The target is a chalcone isomerase domain-containing protein from Rhodocyclales, possibly a single domain of it. The binder is an antibody Fv, numbered sequentially along each chain.

Target: MSIISSSAVHKALSAFALLLAVTFAGASTWQTPDLLGGRDAGWRMVGEGQMRWLGFRIYDASLWATDDAAPTDGAFALEIRYHRDIASTRLVDTSLDEMRRLGVAEESRIEAWRDDLEAAFPDVVSGDVIVGVREADGSAVFYHRGERTVRIEDADFADAFFAIWLDERTREPGLREALLGRGDDG

Starting design: VH: QVQLVQSGAEVKKPGSSVKVSCKASGGDFKDSYISWVRQAPGQGLEWMGGIFQWILNRNYAQKFQGRVTITADESTSTAYMELSSLRSEDTAVYYCARTEAIEDDDDDEDVTIIVIWGQGTTVTVSS VL: QSALTQPASVSASPGQSITISCTGTSSDIGDYYQMSWYQQHPGKAPKLLIFDVNKRPSGVSHRFSGSKSGNTASLTISGLQAEDEADYYCSSITDDDTFVFGTGTKVTVL

In silico complex, binder last:
Amino acid sequence: MSIISSSAVHKALSAFALLLAVTFAGASTWQTPDLLGGRDAGWRMVGEGQMRWLGFRIYDASLWATDDAAPTDGAFALEIRYHRDIASTRLVDTSLDEMRRLGVAEESRIEAWRDDLEAAFPDVVSGDVIVGVREADGSAVFYHRGERTVRIEDADFADAFFAIWLDERTREPGLREALLGRGDDG
Amino acid sequence: QVQLVQSGAEVKKPGSSVKVSCKASGGDFKDSYISWVRQAPGQGLEWMGGIFQWILNRNYAQKFQGRVTITADESTSTAYMELSSLRSEDTAVYYCARTEAIEDDDDDEDVTIIVIWGQGTTVTVSS
Amino acid sequence: QSALTQPASVSASPGQSITISCTGTSSDIGDYYQMSWYQQHPGKAPKLLIFDVNKRPSGVSHRFSGSKSGNTASLTISGLQAEDEADYYCSSITDDDTFVFGTGTKVTVL
Repeated sequence: MSIISSSAVHKALSAFALLLAVTFAGASTWQTPDLLGGRDAGWRMVGEGQMRWLGFRIYDASLWATDDAAPTDGAFALEIRYHRDIASTRLVDTSLDEMRRLGVAEESRIEAWRDDLEAAFPDVVSGDVIVGVREADGSAVFYHRGERTVRIEDADFADAFFAIWLDERTREPGLREALLGRGDDG
Repeated sequence: QVQLVQSGAEVKKPGSSVKVSCKASGGDFKDSYISWVRQAPGQGLEWMGGIFQWILNRNYAQKFQGRVTITADESTSTAYMELSSLRSEDTAVYYCARTEAIEDDDDDEDVTIIVIWGQGTTVTVSS
Repeated sequence: QSALTQPASVSASPGQSITISCTGTSSDIGDYYQMSWYQQHPGKAPKLLIFDVNKRPSGVSHRFSGSKSGNTASLTISGLQAEDEADYYCSSITDDDTFVFGTGTKVTVL
């Protein structure tokens, strides 16, 4: 009789599932190409990095573009995978504070963007993904878990928002270099 | 300079609660990590939990889950630790500690960490 | 919860160098990027000596240095002085974002 007991079969499947989970947990996949028409639509990763603060891993990020030579001159996308729970109000307030620090516009203009940021950013939990796309026409489009949250047809907003990561005066210069594909010097 | 001033010593009965405050001056309170560490007489340092308001993160050591609550008030730059269902073995000095990252002034690529400790709050639990 | 193990005590004469070990499992030390060391004199709050394995905050003597190899972090105190007599603790963040302190080492200057 070659039949294995149901107990032994169950244990073998559980061990196999754990091995597969460990394998997949060690390799992250980005949503941006599938979300925006795939690699055949010309989307390529420019770079990726990790934001850490006070020893905590906050999020992983990647920059995608359709123009390798000047990735920020055309359409580009920033994908963020959060490792933390962050309230929408904190995401919005932090974004506004960084825009103020960078001096991207007058205070009244920056504060007026609060409603746009509130529309773009829900509460996030660990594992959540937000993709921000700067379209060729200068609009900013946001996705949460692969679903569009808002389209903001304001090029000044889009430039100000992505400046948080991409401006030379960013609070995170190491992350900026990694996103631009320059972090390893190698 | 960042300084942390904690509330004064407390004498408590078993079964009651204590709430210790930790007021920060200087620095950017919302961007810092506040942790609570206790030390029983003659014992080592024991991390209880911490709060990082920027990321809405509150983590507690498993030993204290369900008894400890850590909160913060940005408007007063004050963190709080409340420990409930006190026992005699909770007699200890309770410290708050504030961790900050400081950018190097010359090129913004180097980040230095500093940790500022409060003076400690003695909590005595006796019948 | 993981533990970081330190020797209970270390002693040496003034001018000598000592090394305090701090040993954990591979998940505690091998992946850690923020090993810290604290000095505590009797009746005082701890003081940060070393962060990020081997970096010194401003105002900490260069006689203190840190290193890591495998699952062991080390604090070295060179040119031992009387004021170095204190308790010393390593600390790190674990994979689940909790903190852990080492068991502590009492340094005695003979």

The site combines an aromatic-rich target segment, R52 to I58, with a loop around R84 and a helix bearing R90, T94 and D97. All structures and binding changes here are computed, not measured.

## Trial 1

Computed against the parent sequence, heavy T99→N is flat for binding. In CDR-H3, asparagine rests against target L54, which threonine only grazes. The binder repositions and heavy F52 loses L54, possibly cancelling any benefit.

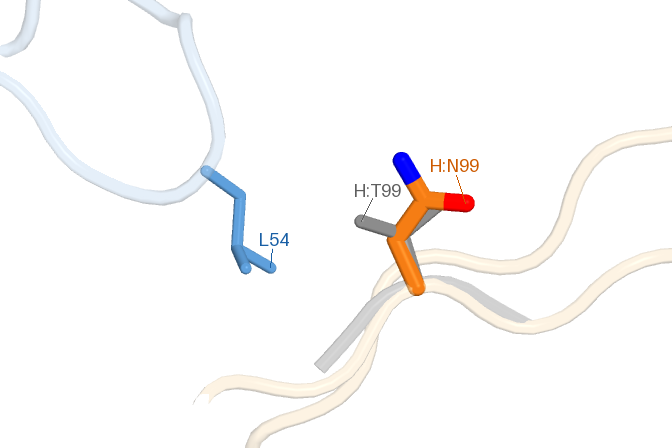
Heavy T99→N near target L54, with the old side chain gray, the new one orange and the target blue. Only one of the repeated predictions is pictured each time, with dashes for its possible hydrogen bonds; the description keeps to bonds found in a majority of the models.

## Trial 2

When heavy S32→L and T99→F are introduced, predicted binding is essentially unchanged. Phenylalanine contacts target L54, while heavy L32 makes no lasting contact. Heavy D31 gains a salt bridge to target R90, but heavy W54 loses packing with target T94. Neither a polar nor an aromatic route from heavy 99 to L54 brings a net gain.

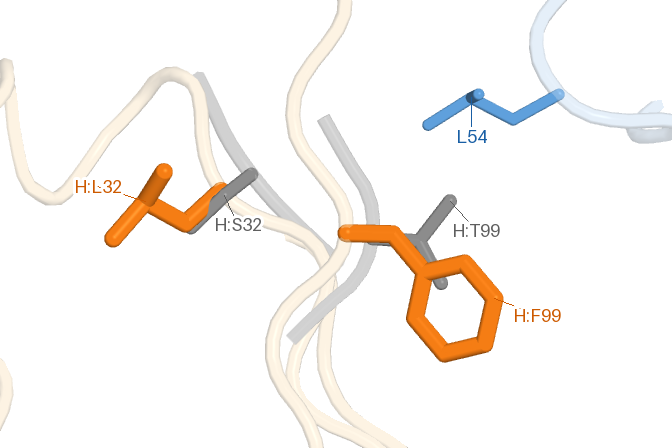
Heavy T99→F and S32→L with target L54.

## Trial 3

The variant with heavy A101→P and light I93→L is predicted to bind better and becomes the parent sequence. In CDR-H3, proline keeps alanine's contact with target W53 and adds L54. In CDR-L3, leucine extends isoleucine's contact with target F56 to G55. Wider nonpolar coverage of this segment plausibly helps, though neither mutation is isolated.

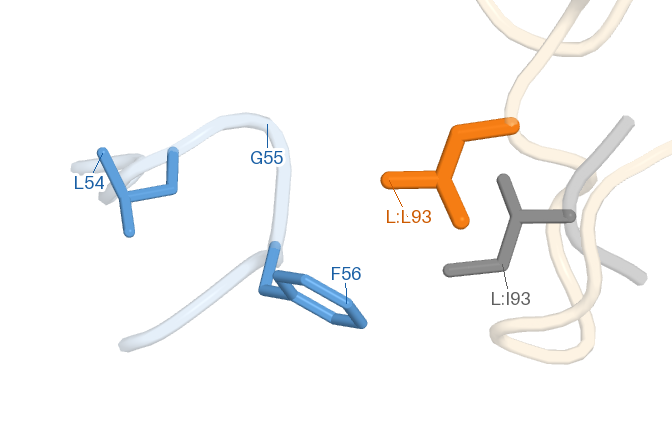
Light I93→L beside target L54, G55 and F56.

## Trial 4

The variant with heavy E109→Q, light D31→N and light L93→H performs on par with the parent sequence in the model. Histidine retains leucine's contacts with target G55 and F56 and hydrogen-bonds to the G55 backbone, which may compensate for burying a more polar group. The other two positions remain marginal to the interface.

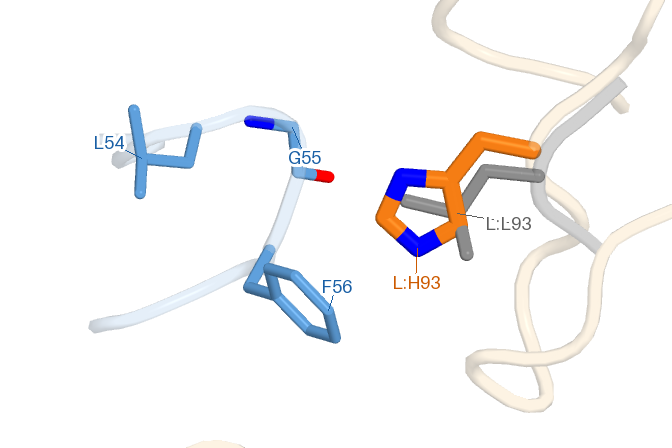
Light L93→H beside target L54, G55 and F56.

## Trial 5

The heavy D110→H variant is no different from the parent sequence in predicted binding. Aspartate only brushes target P173 and histidine has no persistent partner, so this CDR-H3 position probably contributes little.

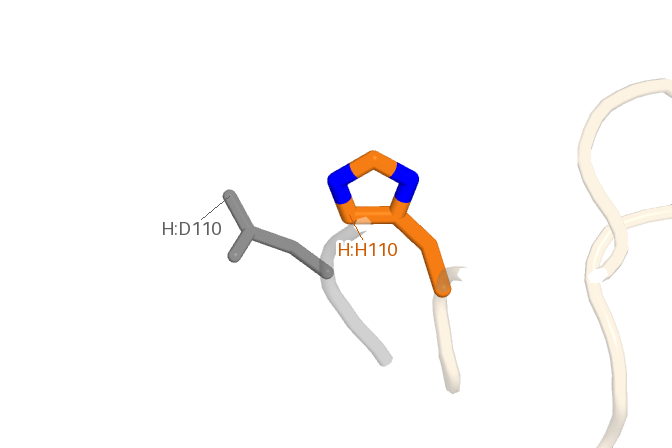
Heavy D110→H, with no target residue close enough to draw.

## Trial 6

With heavy F52→L, the binder is predicted to bind more tightly, and the mutation is carried forward. In CDR-H2, leucine keeps phenylalanine's contacts with target W53 and F56 but gives up L54. The binder resettles, bringing heavy D31 and W54 against target W53 while heavy I55 leaves target F56 and I58. The smaller side chain may let its neighbours fit better around W53.

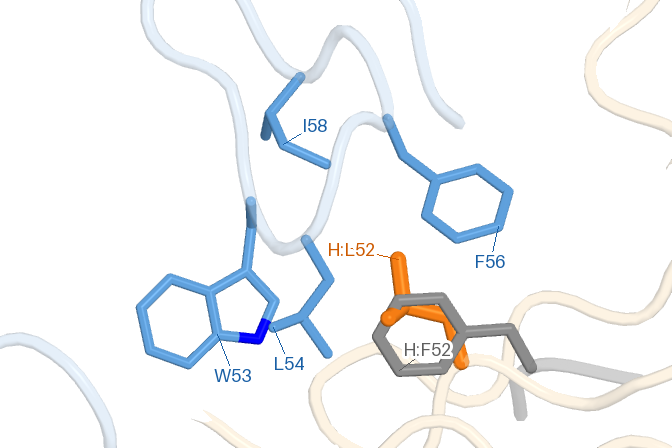
Heavy F52→L among target W53, L54, F56 and I58.

## Trial 7

Computed together, heavy D31→H, heavy L56→F and light Y33→R are neutral for binding. Heavy 31 keeps its packing and backbone hydrogen bond with target W53, and heavy 56 stays against target R90. Light 33 trades a hydrogen bond to target R57 for a nearby like charge, without evident net cost.

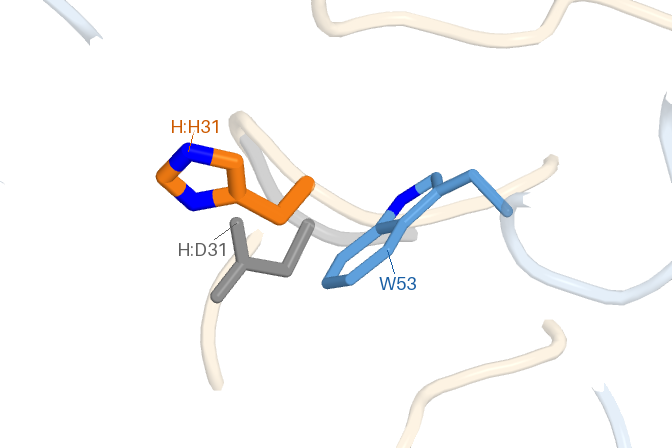
Heavy D31→H with target W53.

## Trial 8

When light L93→V and D97→E are introduced, predicted binding weakens, and the parent sequence stands. Valine loses leucine's contacts with target G55 and F56. Glutamate preserves aspartate's salt bridges to target R57 and R84 and adds a hydrogen bond to the R57 backbone, though it packs less with R84. Valine's short reach is the likelier cause, but is not tested alone.

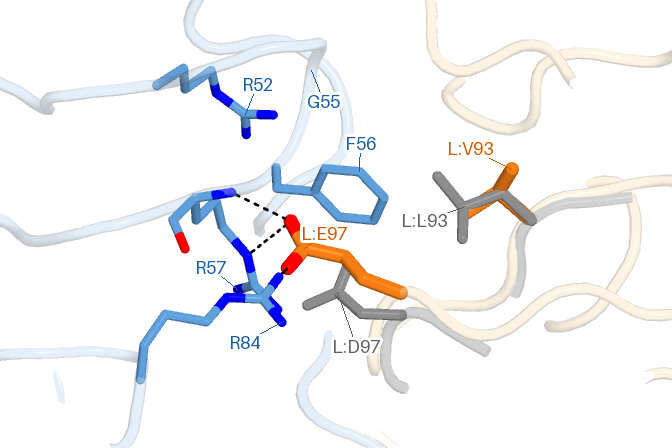
Light D97→E and L93→V with target R52, G55, F56, R57 and R84.

## Trial 9

The variant with heavy W54→I, heavy V111→S and light Y32→H is judged better in predicted binding and becomes the parent sequence. Isoleucine keeps the contact with target W53 and the backbone hydrogen bond to R90, but drops tryptophan's contacts with M51, I58 and T94. Heavy S111 and light H32 sit off the interface. As the binder moves, heavy D31 forms a salt bridge with target R171 and heavy Q53 a backbone hydrogen bond to R90, which may outweigh the lost packing.

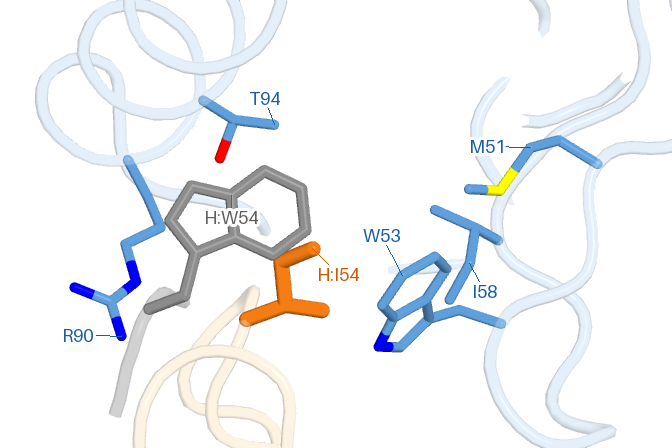
Heavy W54→I with target M51, W53, I58, R90 and T94.

## Trial 10

In the model, heavy I113→F performs on par with the parent sequence. The ring turns a glancing CDR-H3 contact with target L54 into real packing. As at heavy 99, extra contact with L54 seems insufficient.

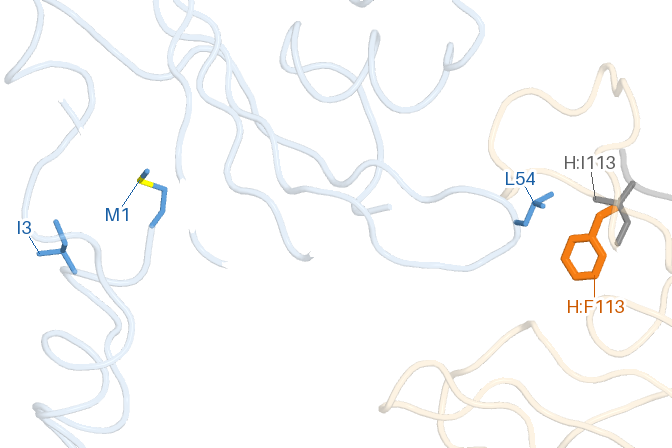
Heavy I113→F near target M1, I3 and L54.

## Trial 11

The variant with heavy Q53→I, L56→D and T112→S is a stronger predicted binder and becomes the parent sequence. Heavy 53 retains its backbone hydrogen bond to target R90, while heavy 112 stays out of contact. Aspartate replaces leucine against R90, where negative charge should suit, although no salt bridge appears. Heavy N57 gains a hydrogen bond to the target D85 backbone and heavy L52 firms up against target W53, as heavy I54 loosens from W53 and R90. No single mutation can be credited.

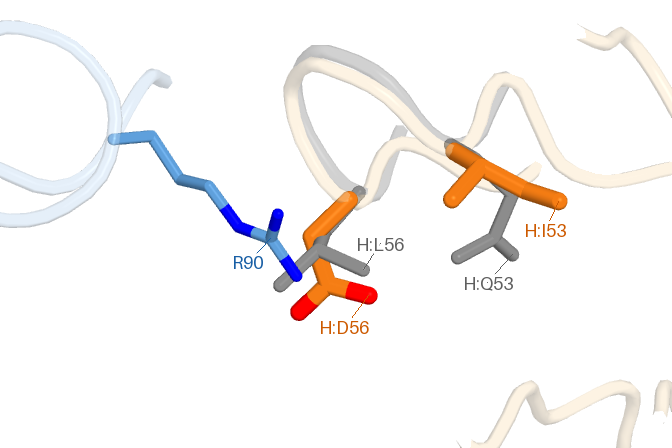
Heavy Q53→I and L56→D beside target R90.

## Trial 12

With heavy Y33→S, heavy N57→S and light Y33→L, the modelled binder appears to bind just as tightly. Heavy 33 loses most of its contact with target F56. Heavy 57 exchanges packing with target R84 and its bond to D85 for a hydrogen bond to R84. Light 33 is disengaged either way. Heavy I54 regains its backbone bond to target R90, perhaps offsetting the losses.

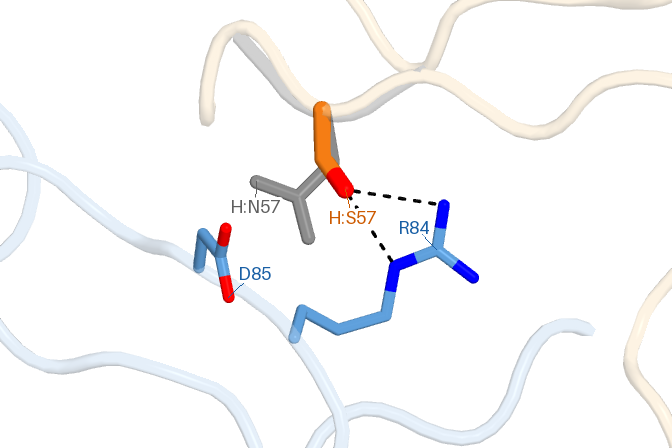
Heavy N57→S with target R84 and D85.

## Trial 13

Computed against the parent sequence, heavy D31→K, I53→Y and I55→E are strongly negative for binding and are discarded. Lysine replaces the salt bridge to target R171 with like charges and loses the backbone bond to W53. Glutamate gains a salt bridge to target R84 but abandons isoleucine's nonpolar contact with I86. Tyrosine keeps the backbone bond to target R90. Heavy N57 also loses target D85, and heavy E74 its salt bridge to R90. Charge reversal and lost packing may both contribute.

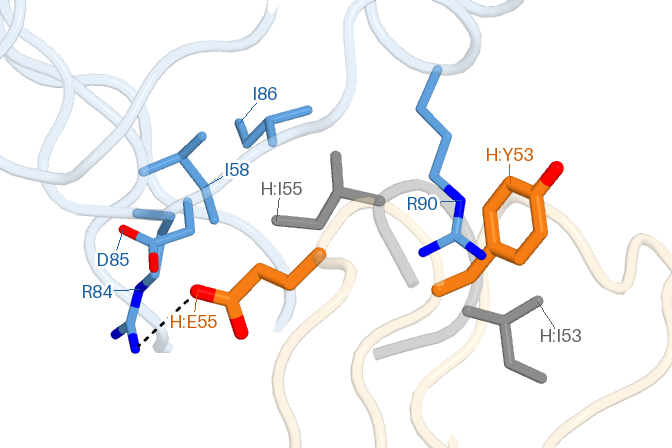
Heavy I55→E and I53→Y with target I58, R84, D85, I86 and R90.

## Trial 14

When light Y33→L is introduced alone, predicted binding is essentially unchanged. This CDR-L1 tyrosine contacts target R52 in the starting design but now has no stable partner, and leucine finds none.

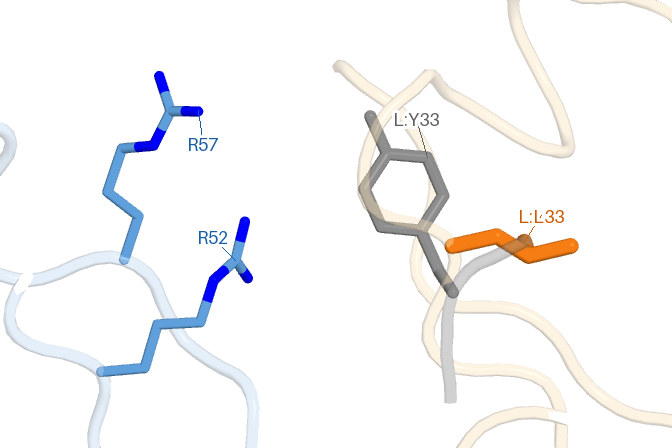
Light Y33→L near target R52 and R57.

## Trial 15

The light Y33→Q variant is judged equivalent to the parent sequence in computed binding. Glutamine also fails to engage the target, suggesting that polarity matters little here.

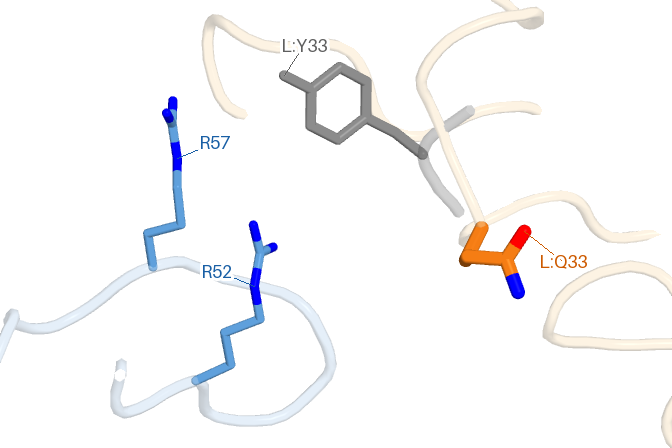
Light Y33→Q near target R52 and R57.

## Trial 16

The variant with heavy I54→K, heavy N57→S and light F99→I is predicted to match the parent sequence. Lysine turns isoleucine's faint contacts into packing with target W53 and a backbone bond to R90, but brings positive charge near R171. Serine again swaps the bond to target D85 for one to R84, and light 99 largely releases target F56. Gains and losses may balance.

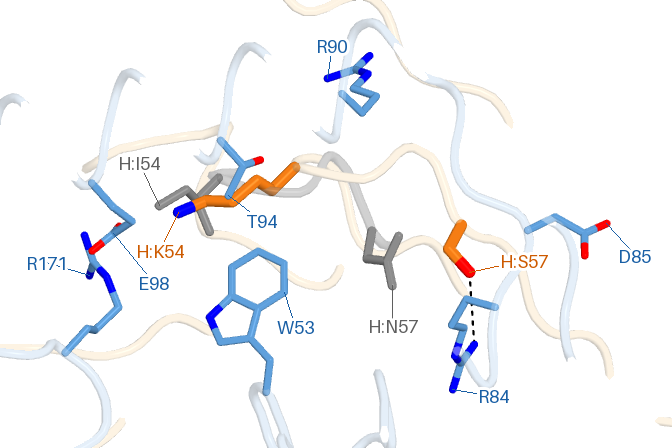
Heavy I54→K and N57→S with target W53, R84, D85, R90 and R171.

## Final design and target preferences

The best design is that of trial 11, with a confidently modelled interface and far better predicted binding than the start. It carries heavy F52→L, Q53→I, W54→I, L56→D, A101→P, V111→S and T112→S, with light Y32→H and I93→L.

Final design: VH: QVQLVQSGAEVKKPGSSVKVSCKASGGDFKDSYISWVRQAPGQGLEWMGGILIIIDNRNYAQKFQGRVTITADESTSTAYMELSSLRSEDTAVYYCARTEPIEDDDDDEDSSIIVIWGQGTTVTVSS VL: QSALTQPASVSASPGQSITISCTGTSSDIGDHYQMSWYQQHPGKAPKLLIFDVNKRPSGVSHRFSGSKSGNTASLTISGLQAEDEADYYCSSLTDDDTFVFGTGTKVTVL

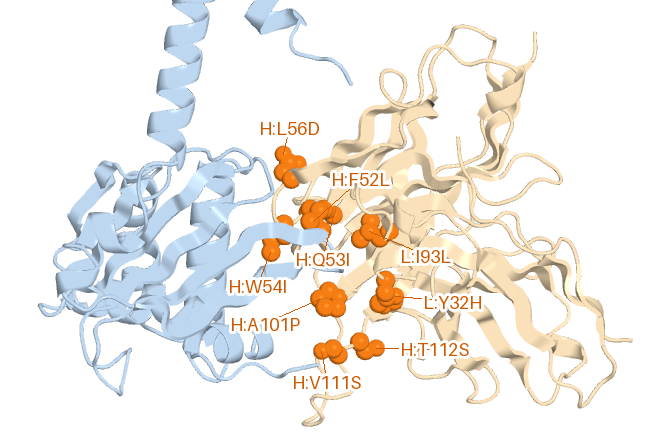
The whole final complex, with the target pale blue, the binder pale orange and side chains that differ from the start as orange spheres.

The predictions favor compact nonpolar side chains around target W53 to F56: leucine at heavy 52, the only gain isolated to one mutation, proline at heavy 101, and leucine or a residue of similar reach at light 93. Heavy Y33 and light F99 also cover F56, though each can shrink in combination with other mutations. Heavy I55 supplies nonpolar contact with target I86.

Around this core, the favored design places acids by the target's arginines: heavy D31 at R171, heavy D56 and E74 at R90, and light D97 at R84. Heavy K30 pairs with target D97, and heavy 53 bonds to R90 through its backbone with varied side chains.

The predictions argue against combinations that shorten light 93 to valine, or that make heavy 31 positive and heavy 55 acidic. Extra bulk against target L54 and substitutions at light 33 offer no predicted gain.